Client: The target is the uncharacterized protein YyaT from Bacillus subtilis.

Target sequence: MNIKRITTEADLHEALKIRRGVFIEEQHVSEADEFDEFDTLQEQCQHILVYHENQPVGTGRARIVGHTAKLERICILKPYRKYGLGKIIVSGLEEIMKEKGLTSYKLHGQTQAAGFYQKLGYQISSQEFMEDGIPHVLMTKEISRNIT

Starting binder: MSLEEELKRVFLEVLRESEENVERMREILEKFEREEISPAGAYHLVLEYLEKTDLEAYRKVKEVVEKMRAKGRGKRAIMRAMLRIYKEWAGENQ

Computed backbone of the complex, before any changes:
Amino acid sequence: MNIKRITTEADLHEALKIRRGVFIEEQHVSEADEFDEFDTLQEQCQHILVYHENQPVGTGRARIVGHTAKLERICILKPYRKYGLGKIIVSGLEEIMKEKGLTSYKLHGQTQAAGFYQKLGYQISSQEFMEDGIPHVLMTKEISRNIT
Amino acid sequence: MSLEEELKRVFLEVLRESEENVERMREILEKFEREEISPAGAYHLVLEYLEKTDLEAYRKVKEVVEKMRAKGRGKRAIMRAMLRIYKEWAGENQ
């Protein structure tokens, strides 16, 4: 309902604008580290937009890495972080990748946000590693392929 | 000489210096390749290891990678370059 699988360059551009606002402008990630070759509409790279009151306010990306869906670039514009949209983004990416037959999921989560992903069924699967001075962990989840 | 060629030169010096270096770089680069750590995480671990174990190598590698960053090269691209260098070296020496 308030989520859209991105299939056009115009919608991808909207997602990149949201990521610029959050990762580059708010979090000070460099452009060279934020934007990459996976910002494309190839089938291995899936993107979504999430809307609040008909405004695109959040996004996420999923990539196929071997047999695993890697969820990444999940962000929400600051004024809209209070509406539970993070769960919608994660679930939407999982749904897309489940349709592609993937049952294994992973992401790199900030350690302090691990609780959010744990409530969504992810487990911590690594020691901490530092990214831009912030501790992160690998988090993984398995979803049954035979659910009808 | 390109920055990629400079990176290859200084990183091969690291790999040739000791088996400890080879083992640690292998561990980091394999985790990066499997996406068990992020590109930024892998980048940090390489520099952190060198800073603790071989300050001369650290300065050489850091200088090159910082020049690559200044020219707009992302940490993923730098780590991919290191991975390629490692794999080529390993295929020739193992």
């Amino acid at each position: 309902m308030n989520i859209k699988r991105i299939t056009t360059e115009a919608d991808l551009h909207e997602a990149l604008k949201i990521r610029r606002g959050v990762f580059i402008e708010e979090q000070h990630v460099s452009e060279a580290d934020e934007f990459d070759e996976f910002d494309t509409l190839q089938e291995q790279c899936q993107h979504i937009l999430v809307y609040h009151e008909n405004q695109p306010v959040g996004t996420g990306r999923a990539r196929i890495v071997g047999h695993t869906a890697k969820l990444e670039r999940i962000c929400i514009l600051k004024p809209y972080r209070k509406y539970g949209l993070g769960k919608i983004i994660v679930s939407g990416l999982e749904e897309i990748m489940k349709e592609k037959g993937l049952t294994s999921y992973k992401l790199h989560g900030q350690t302090q946000a691990a609780g959010f992903y744990q409530k969504l069924g992810y487990q911590i699967s690594s020691q901490e590693f530092m990214e831009d001075g912030i501790p992160h962990v690998l988090m993984t989840k398995e979803i049954s392929r035979n659910i009808t | 000489m390109s920055l990629e060629e400079e990176l290859k030169r200084v990183f091969l010096e690291v790999l040739r210096e000791s088996e400890e270096n080879v083992e640690r770089m292998r561990e980091i680069l394999e985790k990066f390749e499997r996406e068990e750590i992020s590109p930024a995480g892998a980048y940090h671990l390489v520099l952190e290891y060198l800073e603790k174990t071989d300050l001369e190598a650290y300065r050489k590698v850091k200088e090159v990678v910082e020049k690559m960053r200044a020219k707009g090269r992302g940490k993923r691209a730098i780590m991919r370059a290191m991975l390629r260098i490692y794999k080529e070296w390993a295929g020739e020496n193992q």

Consultant: Every structure and every effect on binding discussed here is predicted by computation, not measured.

Client: The first trial puts p.Ser38Tyr + p.Gly41Tyr into the binder. What happens?

Consultant: The pair is predicted to impair binding severely. In the starting binder, loop residue Ser38 rests against target Phe129 and hydrogen-bonds to target Glu131, while Gly41 in helix 3 just grazes target Phe129 and Met130. With both tyrosines, the binder has no reliable placement, perhaps for lack of room.

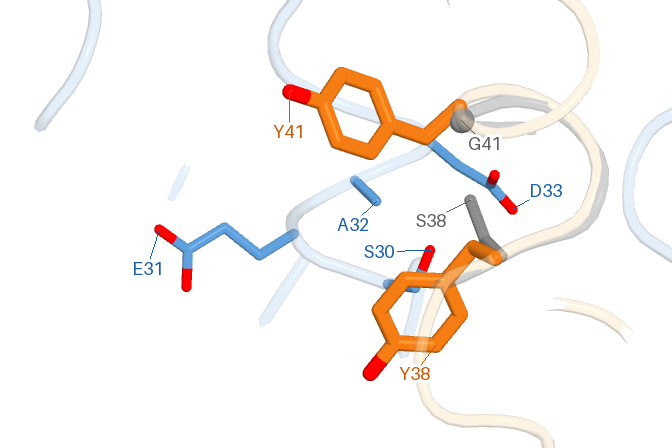
The p.Ser38Tyr + p.Gly41Tyr mutations, with the old binder overlaid on the new pose, old side chains in gray, new ones in orange, and target Ser30 to Asp33 in blue. Dashes in these pictures mark polar contacts in a single prediction; the text counts only contacts that most of the models share.

Client: And p.Gly41Tyr alone?

Consultant: It is expected to hurt, though less than the pair. The ring lies against target Phe129 and Met130, but binder Ile37 loses its contact with that phenylalanine, and binder Lys75 loses its salt bridge to target Asp132. The tyrosine may displace existing packing.

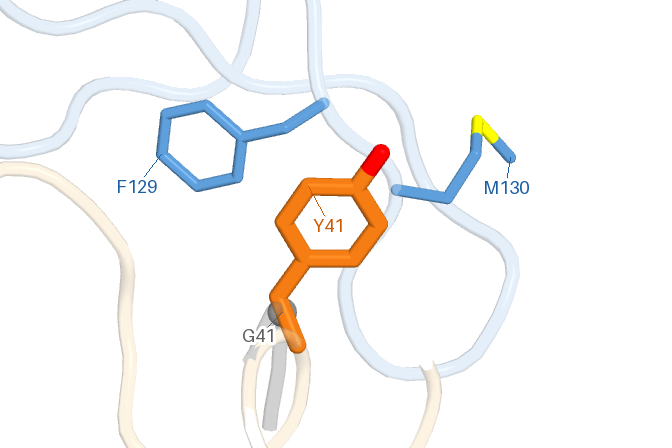
The p.Gly41Tyr mutation with target Phe129 and Met130.

Client: What does p.Arg34Glu do?

Consultant: It is predicted to improve binding slightly, and this variant becomes the working design. The residue, in helix 2, hydrogen-bonds through the backbone to target Lys106 both before and after. A negative charge may suit the neighborhood of that lysine, but the contacts do not explain the gain.

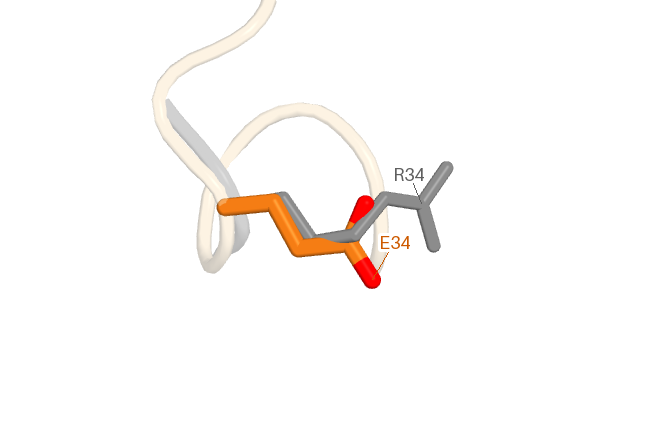
The p.Arg34Glu mutation, with no target residue near enough to draw.

Client: How about p.Ser38Phe + p.Lys75Ala + p.Arg76Gln?

Consultant: These are expected to hurt badly. Besides replacing Ser38, they alter two residues in helix 5: Lys75, which touches target Asp33 and pairs with target Asp132, and Arg76, which leans on target Phe38. No dependable pose emerges, and the blame cannot be divided.

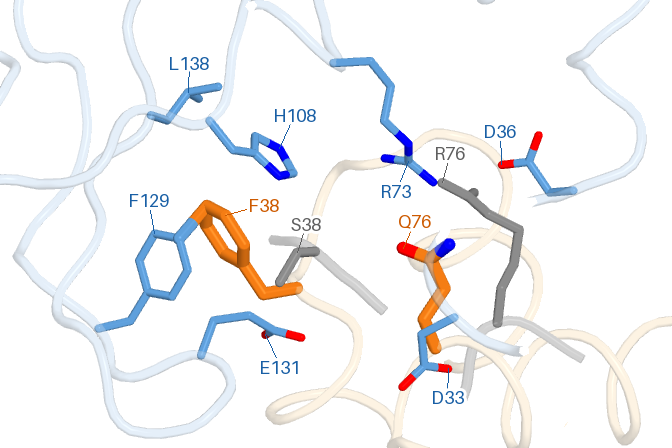
The p.Ser38Phe + p.Arg76Gln mutations, with target residues including Asp33, Phe129 and Glu131.

Client: What comes of p.Glu35Val + p.Ser38Met?

Consultant: Together they are predicted to impair binding greatly, leaving the docking uncertain. Binder Glu35, in the same loop as Ser38, normally forms salt bridges with target Arg63 and Lys70 and touches target Val65. Valine cannot supply that charge, and methionine lacks serine's small hydroxyl group, so either mutation could be responsible.

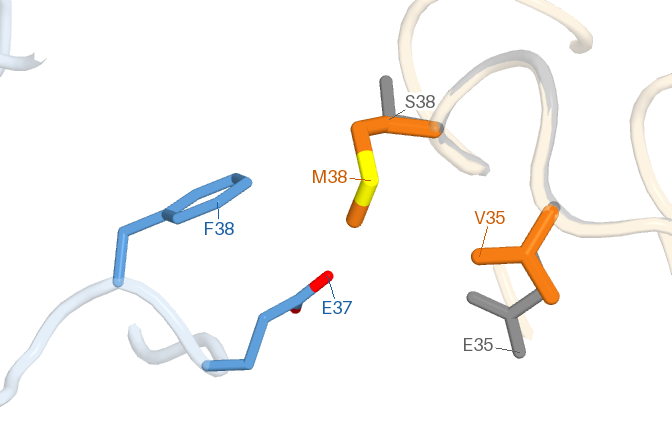
The p.Glu35Val + p.Ser38Met mutations with target Glu37 and Phe38, the old binder overlaid on the new pose.

Client: Does p.Arg80His change anything?

Consultant: It is predicted to leave binding about the same and is not kept. This helix 5 position gives up its salt bridge to target Glu37, while binder Arg76 gains one with target Asp36, which may compensate.

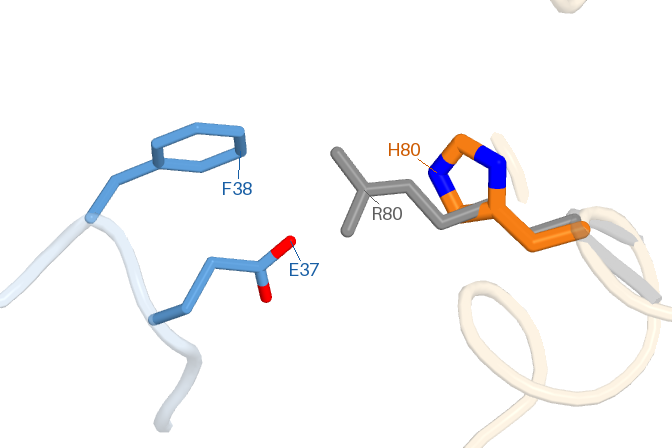
The p.Arg80His mutation with target Glu37 and Phe38.

Client: What about p.Ile37Gln?

Consultant: That mutation is expected to hurt. Glutamine at this loop position still meets target Phe129, but neighboring binder Ser38 no longer does. A branched hydrocarbon probably suits the aromatic ring better than a polar amide.

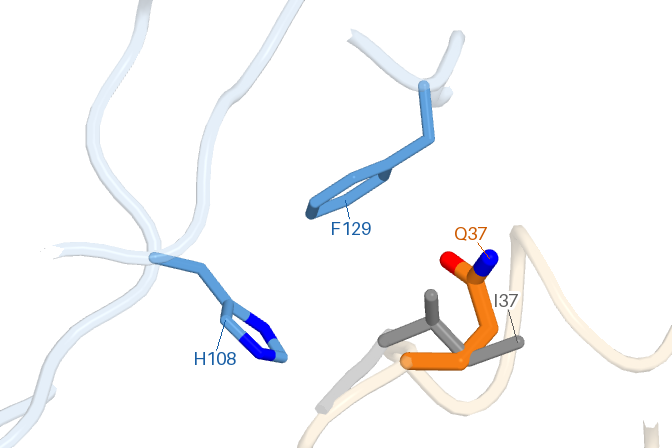
The p.Ile37Gln mutation with target His108 and Phe129.

Client: And p.Ser38Ile by itself?

Consultant: Even alone, it is predicted to impair binding severely. Serine fits against target Phe129 and Glu131, whereas isoleucine yields no trustworthy pose. I infer that this spot needs a small side chain, possibly a polar one, despite the hydrophobic ring beside it.

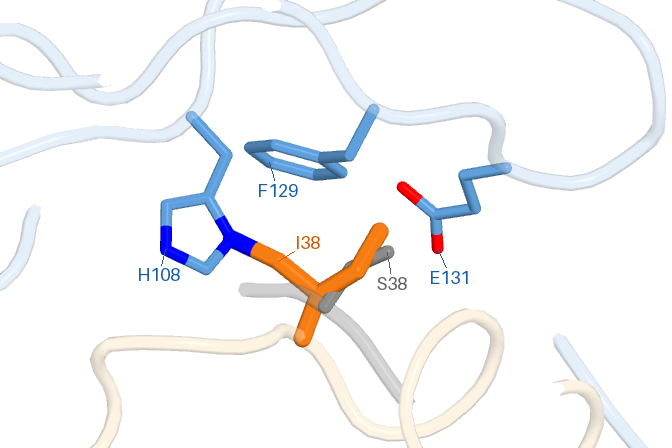
The p.Ser38Ile mutation with target His108, Phe129 and Glu131.

Client: How does p.Gly41Trp + p.Arg69His fare?

Consultant: The combination is expected to hurt. Like tyrosine earlier, tryptophan reaches target Phe129 and Met130 while binder Ile37 loses the phenylalanine, and here binder Ser38 loses it too. In helix 4, histidine replaces Arg69's salt bridge to target Asp33 with a hydrogen bond and packing. Crowding at position 41 is plausible, though this trial does not isolate it.

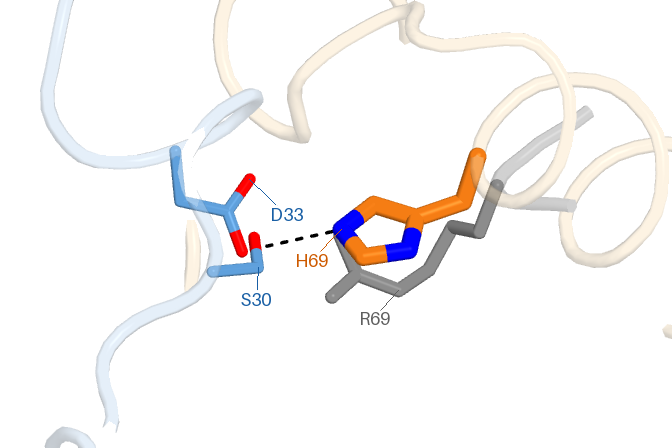
The p.Arg69His mutation with target Ser30 and Asp33.

Client: What follows from p.Glu36Leu + p.Gly74Arg?

Consultant: They are predicted to impair binding sharply. In the working design, loop residue Glu36 lies against target Leu138 and has a backbone hydrogen bond to target His108. Gly74, in another binder loop, skims target Ala32 and Asp33. The variant cannot be placed with confidence, and either the lost acid or the added bulk might be why.

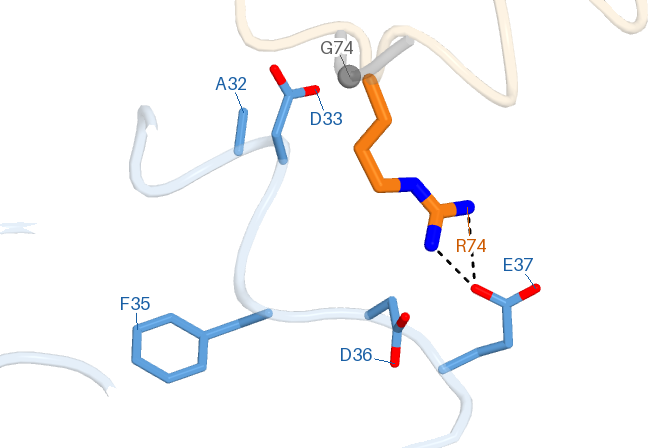
The p.Gly74Arg mutation, with target residues including Ala32, Asp33 and Asp36.

Client: And p.Glu35Gly + p.Glu36Asp + p.Arg76Ser?

Consultant: This set is expected to hurt. Binder Gly35 keeps the backbone hydrogen bond to target His108 but forfeits the salt bridges to target Arg63 and Lys70. Binder Ser76 no longer reaches target Phe38, and binder Ile37 and Ser38 lose their contacts. Binder Asp36 gains a salt bridge to target Lys106, apparently too little to offset all that.

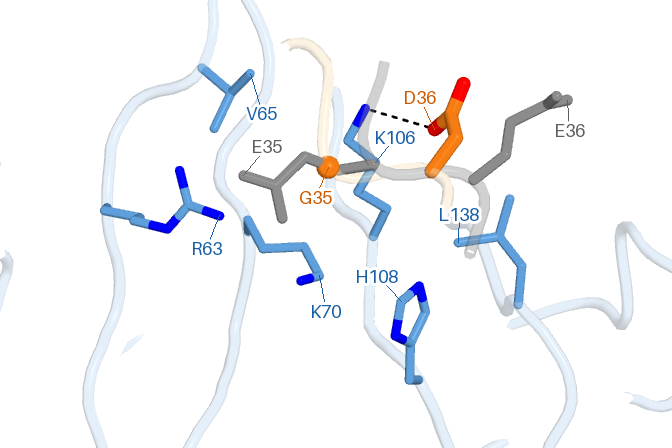
The p.Glu35Gly + p.Glu36Asp mutations, with target residues including Arg63, Lys70 and Lys106.

Client: What is the outcome for p.Ser38Leu + p.Gly72Phe?

Consultant: The pair is predicted to impair binding greatly. The binder shifts: its Leu38 only brushes target His108, leaving serine's former partners, and its Glu35 loses target Arg63 and Val65. Binder Phe72, in a loop, makes scarcely any contact with target Ala32, just like the glycine. This again suggests little room at position 38.

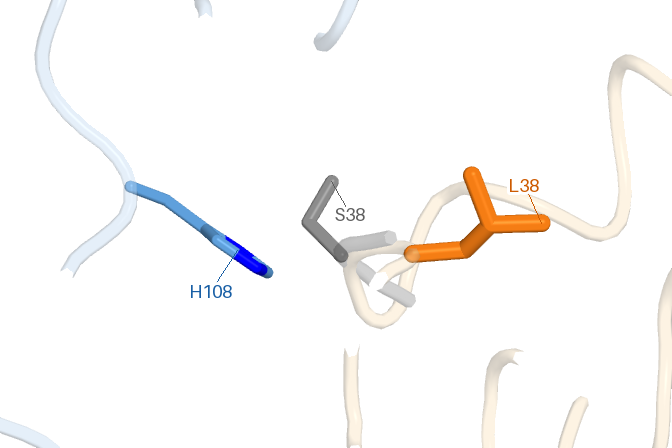
The p.Ser38Leu mutation with target His108, the old binder overlaid on the new pose.

Client: How about p.Glu35Asp + p.Ile37Ser?

Consultant: They are expected to hurt a great deal, and no convincing pose remains. Aspartate keeps the charge but may be too short for target Arg63 and Lys70, while serine offers target Phe129 little hydrophobic surface. Their effects cannot be separated.

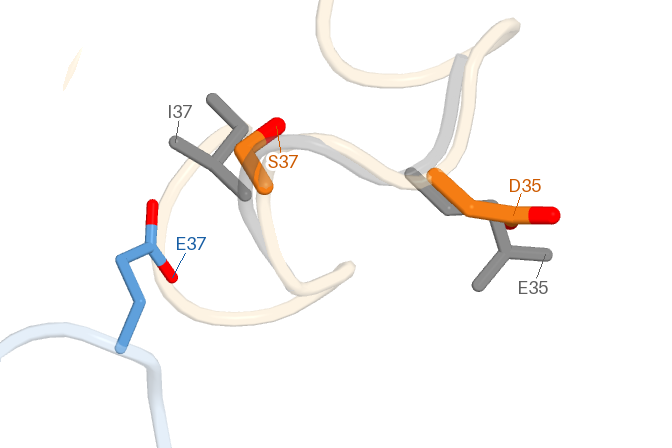
The p.Glu35Asp + p.Ile37Ser mutations with target Glu37, the old binder overlaid on the new pose.

Client: What happens with p.Glu35Trp + p.Ser38Ile + p.Arg76Asp?

Consultant: This trio is predicted to impair binding severely, with the binder's position unresolved. It removes the acid that pairs with target Arg63 and Lys70 and the arginine beside target Phe38. Since p.Ser38Ile is so damaging alone, the trial says little about the other two mutations.

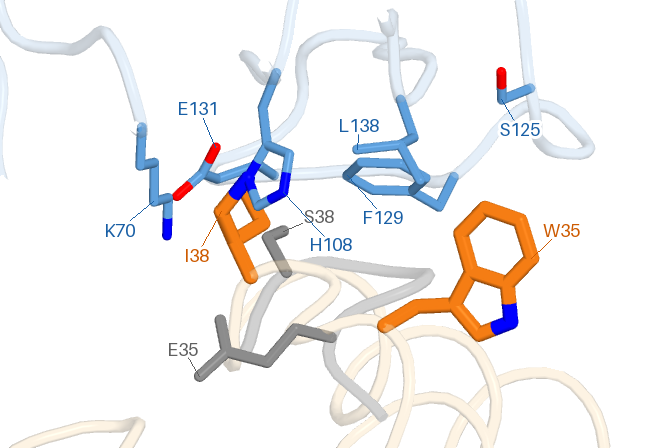
The p.Glu35Trp + p.Ser38Ile mutations, with target residues including Lys70, Phe129 and Glu131, the old binder overlaid on the new pose.

Client: And p.Arg69Gln + p.Gly72Met?

Consultant: Binding is expected to stay much the same, so the working design stands. Binder Gln69 drops the salt bridge to target Asp33, while binder Met72 settles against target Glu31 and Ala32. The changes may cancel, or neither may matter much.

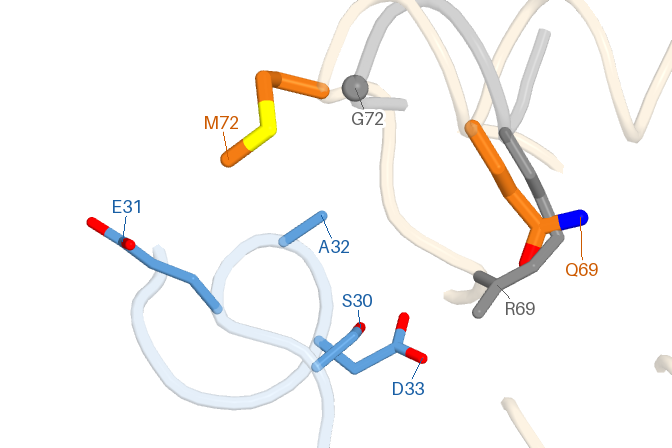
The p.Arg69Gln + p.Gly72Met mutations with target Ser30 to Asp33.

Client: What does p.Glu36Asp + p.Gly91Arg give?

Consultant: It is predicted to improve binding, and both mutations join the working design. Binder Asp36 stays against target Leu138 and trades the backbone hydrogen bond with target His108 for a salt bridge to target Lys106, this time with binder Glu35 intact. Position 91, in helix 5, has no lasting target contact before or after. The shorter acid is therefore the likelier cause, although it is not tested alone.

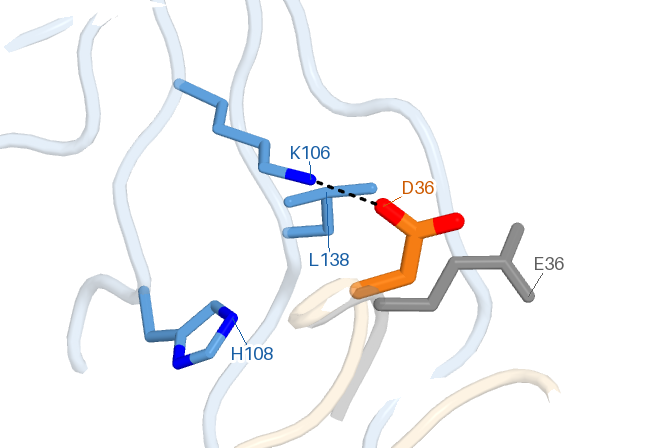
The p.Glu36Asp mutation with target Lys106, His108 and Leu138.

Client: How does p.Ala40Ser + p.Asp54Asn + p.Lys75Tyr do?

Consultant: These are expected to help, and all three are carried forward. In binder helix 3, Ala40 rests on target Glu131, whereas serine only grazes target Met130 to Asp132. Binder Tyr75 keeps the backbone hydrogen bond to target Asp33 but loses lysine's packing there and its salt bridge to target Asp132. Binder loop position 54 makes no persistent contact either way. The contacts do not account for the gain.

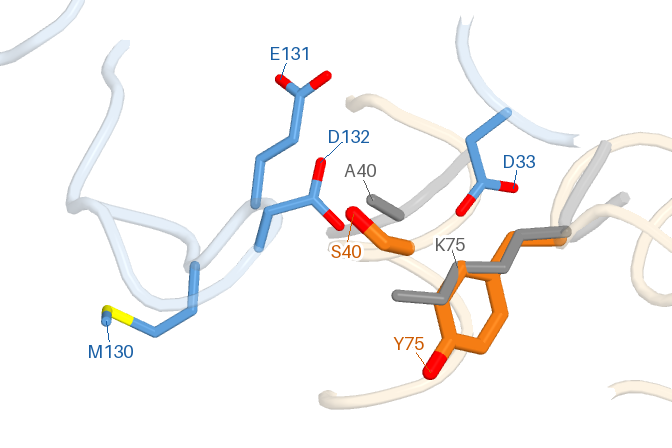
The p.Ala40Ser + p.Lys75Tyr mutations with target Asp33, Met130, Glu131 and Asp132.

Client: What about p.Asp36Leu + p.Gly74His + p.Arg76Leu?

Consultant: They are predicted to impair binding greatly and are not kept. The binder loses the acid that pairs with target Lys106 and the arginine against target Phe38, gains bulk near target Ala32 and Asp33, and has no reliable pose. As before, leucine at 36 arrives with a replacement of Gly74, so the cause stays ambiguous.

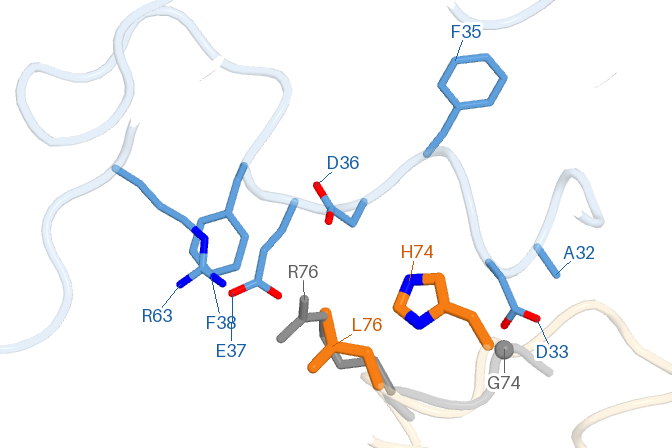
The p.Gly74His + p.Arg76Leu mutations, with target residues including Ala32, Asp33, Phe38 and Arg63.

Client: Which design is best overall?

Consultant: The one carrying p.Arg34Glu + p.Glu36Asp + p.Ala40Ser + p.Asp54Asn + p.Lys75Tyr + p.Gly91Arg. It is predicted to bind far better than the start, with a confidently modelled interface.

Final binder: MSLEEELKRVFLEVLRESEENVERMREILEKFEEEDISPSGAYHLVLEYLEKTNLEAYRKVKEVVEKMRAKGRGYRAIMRAMLRIYKEWARENQ

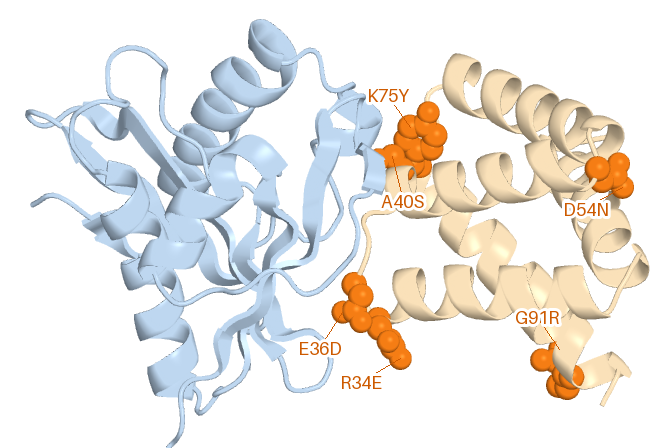
The whole final complex, with the target pale blue, the binder pale orange, and side chains that differ from the start as orange spheres.

Client: So what does this target want from a binder?

Consultant: The predictions favor an interface built on binder residues 34 to 38, with acids facing the target's basic strand residues. Binder Glu34 makes a backbone hydrogen bond to target Lys106, binder Glu35 reaches target Arg63 and Lys70, and binder Asp36 pairs with target Lys106. They then favor hydrophobic Ile37 against target Phe129 and small Ser38 beside target Glu131. That serine ends up packing without its earlier hydrogen bond, so its size may matter most.

Binder Arg69, Tyr75, Arg76 and Arg80 form a second patch on the target's Asp33, Glu37 and Phe38. It looks more tolerant, since the salt bridge from position 69 or 80 can go with little predicted change when other contacts form.

The predictions argue against bulk at binder position 38, large aromatics at 41 and polar residues at 37. They also favor keeping the binder's Glu35, Gly74, Arg76 and an acid at 36, though that evidence comes only from combined mutations.